# Editing a nanobody against an Arthrobacter SRPBCC protein

The starting design is a 115-residue nanobody that sits against an SRPBCC domain-containing protein from Arthrobacter, mainly through CDR3. All structures and binding effects here are model predictions, and experiments might show something different.

Target sequence: MGNISETLYRTLIACPSERVWAELTATGVPRPWMWDSTLSGPLSEGSTYTMAYDGEDLISGTVLAVEQPVRLALTFNPQWNGTVATESPGVLEYTLEHAGEGCELTVRITGLYGASAISVDHDTPGIYAGLKAMLESFPVA

Starting nanobody: QLQLVESGGGLVQAGGSMRLSCAASRNISGYAMGWHRQAPGKQRELVAKIAGEFPIYADSVKGRFTISRDNTKNTVYLQMNSLKVEDTAVYYCAAESGYLEDTYWGQGTQVTVSS

Predicted structure:
């Protein structure tokens, strides 16, 4: 199997879904769980967004759905090198479900092909496990 | 620039245990962290890798070695139990990211298992 058409990661975070949502959607600040990247844009349906590392875009796209604090869906345009920038965009979807006093986060990335799909599948577990560890270490905002 | 520094290596008798540590100079969240080893005259080989909560192990170490990470301390560990002479090697810590297209290596720490 040379291609990965879907990356799916699910984790239970001992933190309320509202706090997880706030972290996933924080704009204009470095995000430690994703290499201090910065999310920019108003994050309203139809608006554009970017995720930038060290001043260069990693990912850009359009906001497809904002159902706070339950679901965020974004188009996912890879930008981190010249090869992935020519590949077809995908969709990034966050789904948050209450689980007791915590939150079950589902991360789904679909529609990618080629080099971007491989990189996303490789990195997704580390990124969101890092988010979990950060939120569980600092349970208050 | 992420820098990785291994420690904990040394001489141990067969059947013994040893724990390696890898201290990172920056936050290791987002990276897949791993341990590789290189015995004299052989190619460097993967020993264990952890991405998020998913450890994977080379067949030769399954059941004997455990990889773990503590992102709050920027440290990765390799617990090595039931050591064999064949485990003798220089052990290297590695950090990998597909997005950043980065692989960082430590300097290595020698593990010697004597009979």
């Amino acid at each position: 199997m040379g291609n990965i058409s879907e990356t799916l990661y699910r984790t239970l975070i001992a933190c309320p879904s509202e706090r997880v949502w706030a972290e996933l959607t924080a704009t204009g600040v470095p995000r430690p769980w994703m290499w201090d990247s910065t999310l920019s844009g108003p994050l309203s349906e139809g608006s554009t967004y970017t995720m930038a590392y060290d001043g260069e875009d990693l990912i850009s796209g359009t906001v497809l759905a904002v159902e706070q604090p339950v679901r965020l869906a974004l188009t996912f345009n890879p930008q981190w090198n010249g090869t992935v920038a020519t590949e077809s965009p995908g969709v990034l979807e966050y789904t948050l479900e209450h689980a007791g006093e915590g939150c079950e986060l589902t991360v789904r990335i679909t529609g990618l092909y080629g080099a971007s799909a491989i990189s996303v599948d490789h990195d997704t577990p580390g990124i969101y496990a890092g988010l979990k560890a950060m939120l569980e270490s600092f349970p208050v905002a | 620039q992420l820098q990785l520094v291994e420690s904990g290596g040394g001489l141990v008798q067969a059947g013994g245990s040893m724990r390696l540590s890898c201290a990172a100079s920056r936050n290791i969240s987002g990276y897949a962290m791993g341990w590789h080893r290189q015995a004299p005259g052989k190619q460097r080989e993967l020993v264990a890798k952890i991405a998020g909560e998913f450890p994977i192990y080379a067949d030769s170490v399954k059941g004997r070695f455990t990889i773990s990470r503590d992102n709050t301390k920027n440290t990765v560990y390799l617990q090595m139990n039931s050591l064999k002479v064949e485990d003798t090697a220089v052990y290297y810590c590695a950090a990998e990211s597909g997005y950043l297209e980065d692989t960082y290596w430590g300097q290595g720490t020698q593990v010697t298992v004597s009979s």

Numbering is sequential along each chain and follows no antibody scheme. In CDR3, Tyr99 lies among largely hydrophobic target side chains, residues 97 to 99 hydrogen-bond to target Asp123, and Glu101 reaches target Asn81. CDR1 rests against target Trp33, Trp35 and Gly126, while Lys49 of CDR2 hydrogen-bonds to target His122. Each step edits the best design so far, called the template.

## Step 1: Y99D/E101R

Binder Tyr99 packs against target residues including Trp35, Ile59 and Trp80, and binder Glu101 hydrogen-bonds to Asn81. With Y99D/E101R, the nanobody is predicted to be a far looser binder than the template. No reliable pose emerges. Burying a charge in place of an aromatic ring is probably costly, but this step cannot separate the two edits.

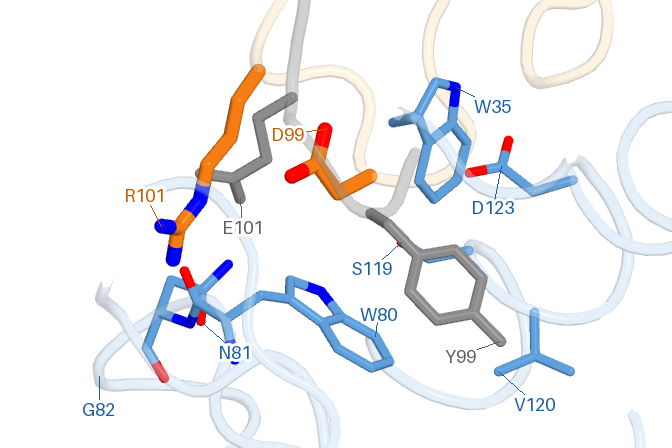
Y99D/E101R laid onto the earlier pose, with old side chains gray, new ones orange, and target residues, including Trp35, Trp80 and Asn81, blue. Here and below, any dashes link polar atoms that lie close in one sampled model; a bond that most other predictions lack is treated as absent in the text.

## Step 2: S29A

Ser29 in CDR1 rests on target Trp33. Following S29A, the modelled complex is more stable. Alanine keeps that contact and adds target Gly130, suggesting that this nonpolar spot has little use for a hydroxyl. S29A joins the template.

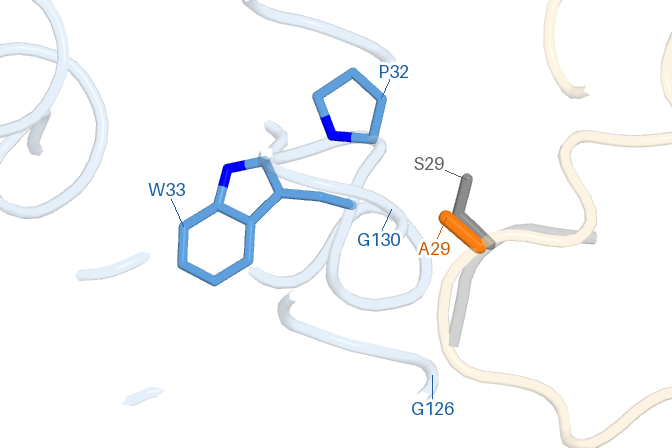
S29A beside target Pro32, Trp33, Gly126 and Gly130.

## Step 3: Y31F

Tyr31 in CDR1 lies against target Trp35. The binder bearing Y31F is predicted to engage the target less tightly than the template does. Phenylalanine still touches Trp35, so the contacts do not explain why the hydroxyl matters.

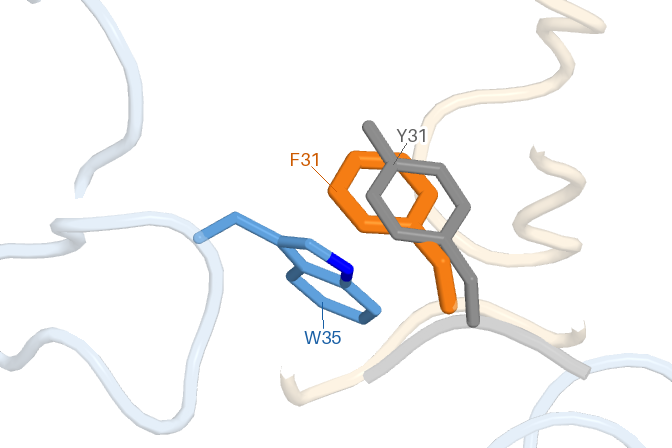
Y31F next to target Trp35.

## Step 4: E101Y

Binder Glu101 both packs against and hydrogen-bonds to target Asn81. Introducing E101Y decreases the predicted affinity. Tyrosine only grazes Asn81, and its ring apparently offers nothing to replace the carboxylate's hydrogen bond.

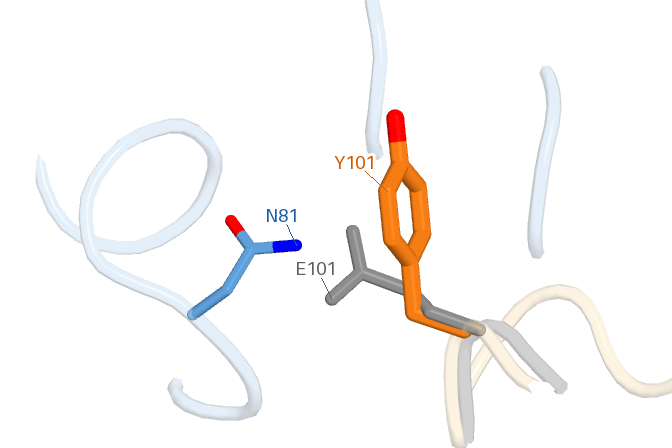
E101Y near target Asn81.

## Step 5: L100M

Leu100 in CDR3 sits against target Trp35 and Tyr53. The L100M variant is computed to be a looser binder than the template. Methionine touches both rings, but neighboring binder Tyr99 loses contact with target Phe76. Branched leucine may seat the loop better than a flexible chain does.

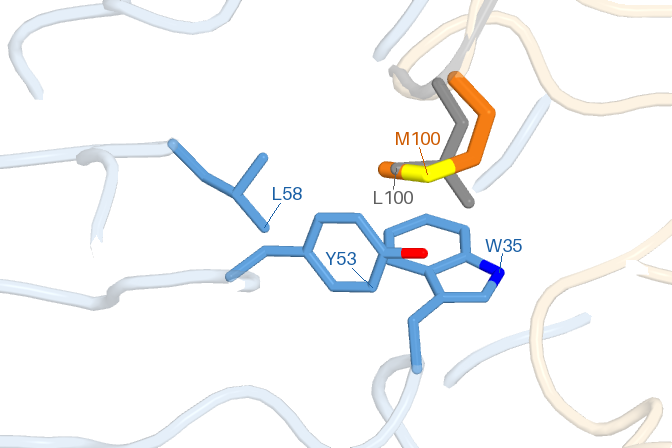
L100M with target Trp35, Tyr53 and Leu58.

## Step 6: E101R

Binder Glu101, the partner of target Asn81, now becomes arginine with no accompanying edit. Following E101R, the modelled complex is far less stable. The binder finds no dependable pose, so this edit is damaging even with Tyr99 intact. A likely reason is that a longer, positive side chain replaces a hydrogen-bond acceptor.

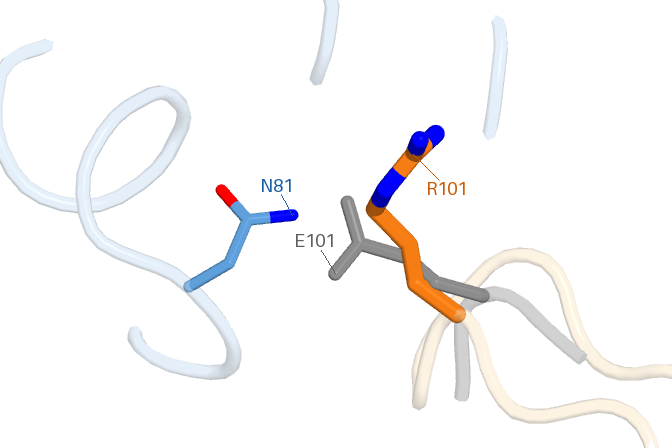
E101R and target Asn81.

## Step 7: E101V

The same binder glutamate, bonded to target Asn81, becomes valine. The binder bearing E101V is expected to engage the target less tightly than the template does. Valine merely brushes target Trp80 and Asn81. Binder Tyr99 gains contact with target Met34, which seemingly cannot offset the missing hydrogen bond.

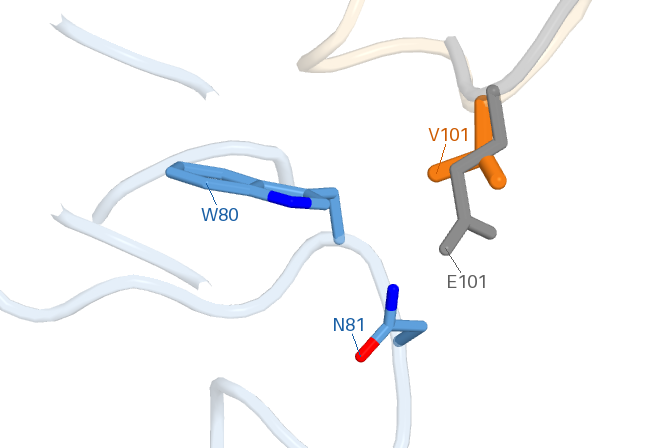
E101V beside target Trp80 and Asn81.

## Step 8: S97L/Y99D

Binder Ser97 and Tyr99 both touch target Trp35 and hydrogen-bond to Asp123, the tyrosine through its backbone. Introducing S97L/Y99D sharply decreases the predicted affinity. The pose becomes uncertain. Leucine lacks serine's hydroxyl, and aspartate would bring a negative charge near target Asp123, so either edit could be responsible.

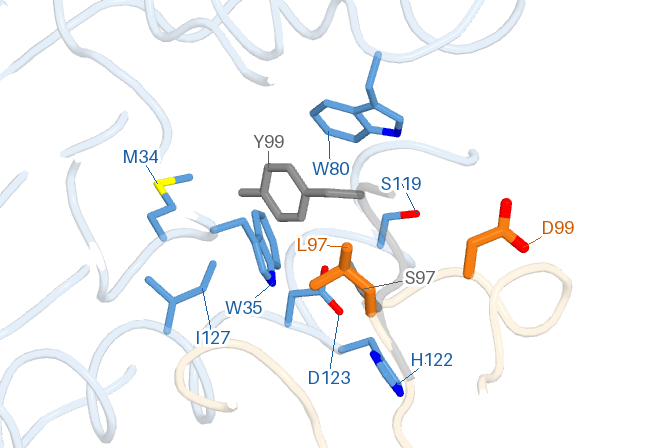
S97L/Y99D laid onto the earlier pose, near target Trp35, Trp80 and Asp123.

## Step 9: G30N/Y31T

In CDR1, Gly30 makes a backbone-to-backbone hydrogen bond with target Gly126, and Tyr31 leans on target Trp35. G30N/Y31T gives a much looser predicted binder than the template. No trustworthy pose remains. The close backbone approach may need glycine, and threonine may be too small to cover Trp35, but neither effect is isolated.

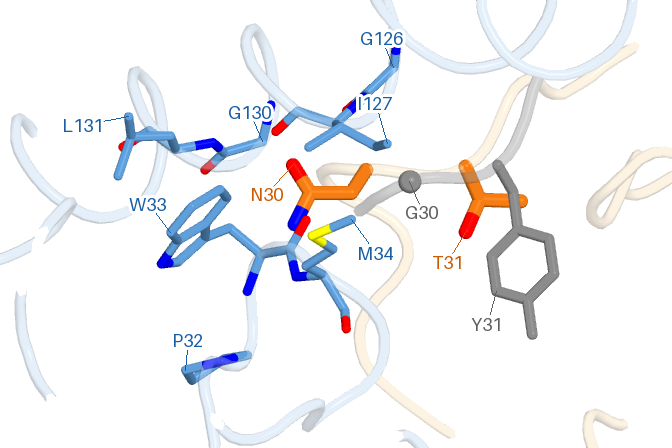
G30N/Y31T laid onto the earlier pose, near target Trp33, Gly126 and Gly130.

## Step 10: G98N

Gly98 in CDR3 hydrogen-bonds through its backbone to target Ser119 and Asp123. Following G98N, the computed complex is more stable. Asparagine keeps the bond to Asp123 and packs against target Ser119 and His122, probably filling unused space along the helix.

Elsewhere, binder Asn27 gains a hydrogen bond to the backbone of target Pro32, binder Glu96 meets His122, and binder Tyr99 trades target Phe76 for Met34. The template now carries S29A/G98N.

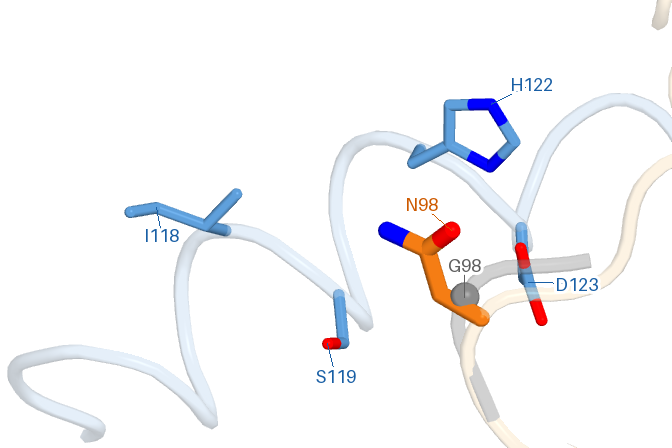
G98N with target Ile118, Ser119, His122 and Asp123.

## Step 11: E96M/E101D

Binder Glu96 rests on target His122, while binder Glu101 holds target Asn81. The binder bearing E96M/E101D is predicted to engage the target less tightly than the template does. Methionine scarcely reaches His122, and aspartate makes no lasting contact. Aspartate keeps the charge but may be too short, although either edit could cause the loss.

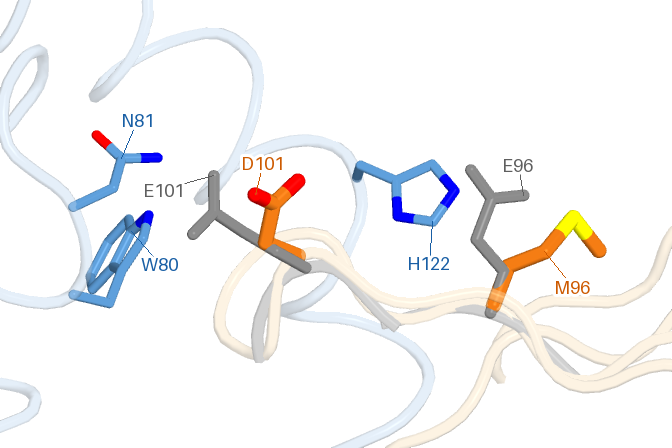
E96M/E101D with target Trp80, Asn81 and His122.

## Step 12: Y99W

Binder Tyr99 now nestles among target Met34, Trp35, Ile59, Trp80, Val120, Asp123 and Ile127. Introducing Y99W decreases the computed affinity. Tryptophan keeps these contacts and adds target Phe76. In CDR1, Gly30 gains a backbone hydrogen bond to target Trp35, while Asn27 loses its bond to target Pro32. The larger ring may shift the binder, though the contacts alone do not explain the loss.

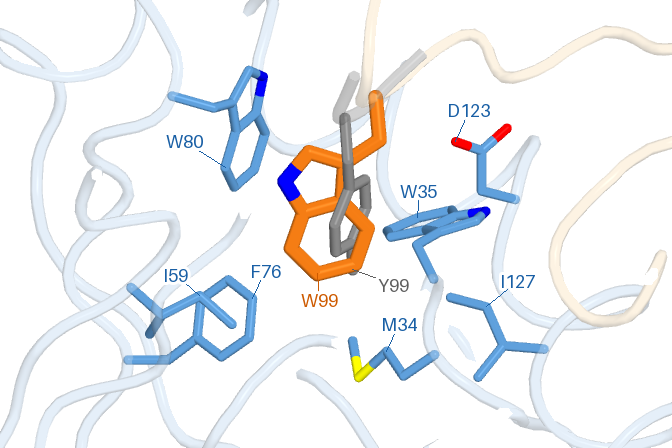
Y99W among target residues including Trp35, Ile59, Phe76 and Trp80.

## Step 13: A29L

Binder Ala29 touches target Trp33 and Gly130. With A29L, the nanobody is predicted to be about as tight a binder as the template. Leucine adds target Pro32 and Met134, and other contacts form elsewhere, but CDR1 loses its hydrogen bonds to target Pro32 and Gly126. Gains and losses plausibly cancel, and the template keeps alanine.

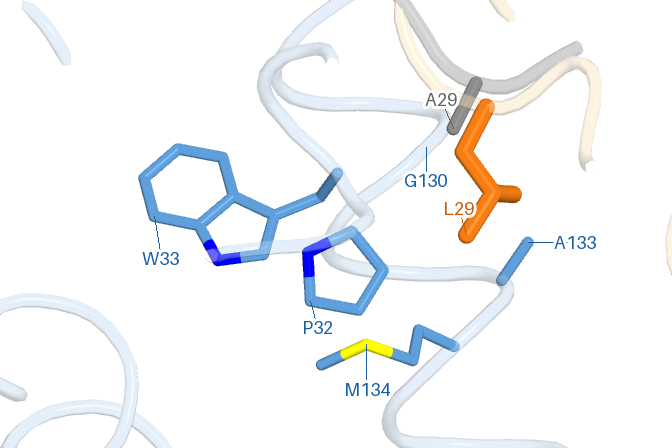
A29L near target Pro32, Trp33, Gly130 and Met134.

## Step 14: F54K/N98H

Phe54 in CDR2 has no persistent target contact, while binder Asn98 lies against target Ser119 and His122. Following F54K/N98H, the modelled complex is more stable. Histidine retains asparagine's contacts and adds a hydrogen bond to Ser119, and binder Glu96 now hydrogen-bonds to His122. Binder Lys54 makes no steady contact either. This points toward histidine, but neither edit is tested alone. Both enter the template.

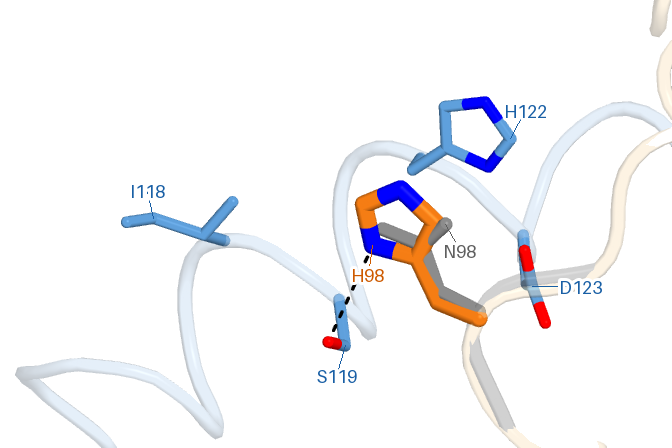
N98H with target Ile118, Ser119, His122 and Asp123.

## Step 15: G52L/E101Q

Gly52 in CDR2 skims target Tyr9, Pro125, Gly126 and Ala129, and binder Glu101 still bonds to Asn81. The binder bearing G52L/E101Q is predicted to engage the target far less tightly than the template does. It adopts a different pose, with leucine on target Trp35 and Trp80 and glutamine lacking a steady partner. Leucine may not fit where glycine did, although losing the charge at 101 could also contribute.

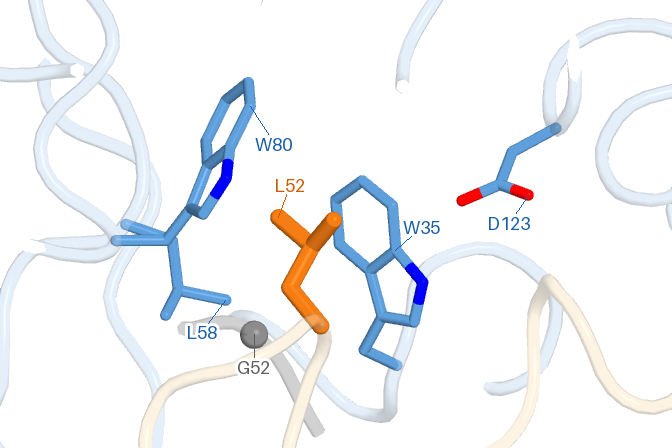
G52L with the old binder laid onto the new pose, near target Trp35, Leu58, Trp80 and Asp123.

## The S29A/F54K/N98H design

The best design combines S29A, F54K and histidine in place of the original Gly98. It is predicted to bind far better than the start, with a confidently modelled interface.

Final sequence: QLQLVESGGGLVQAGGSMRLSCAASRNIAGYAMGWHRQAPGKQRELVAKIAGEKPIYADSVKGRFTISRDNTKNTVYLQMNSLKVEDTAVYYCAAESHYLEDTYWGQGTQVTVSS

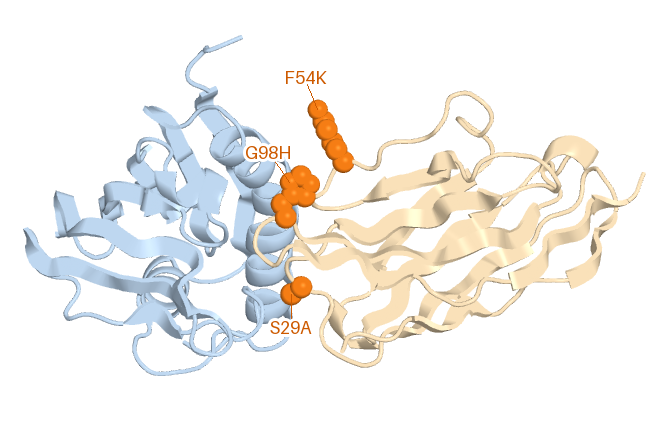
The whole final complex, with the target pale blue, the binder pale orange, and side chains that differ from the start as orange spheres.

## What this target wants

The predictions favor a CDR3 that covers target Trp35 while hydrogen-bonding to the helix bearing Ser119, His122 and Asp123. On the binder, that means tyrosine over tryptophan at 99, leucine over methionine at 100, and a polar side chain at 98 that can lie along the helix, with Glu96 and Ser97 supplying further hydrogen bonds. Glutamate suits 101, where every variant carrying a replacement fares worse.

In CDR1, they favor a nonpolar residue at 29, where alanine is enough, and tyrosine at 31. Arginine at 101 is the clearest thing to avoid. Paired edits also argue, less directly, against aspartate at 99 and against adding bulk at binder Gly30 or Gly52.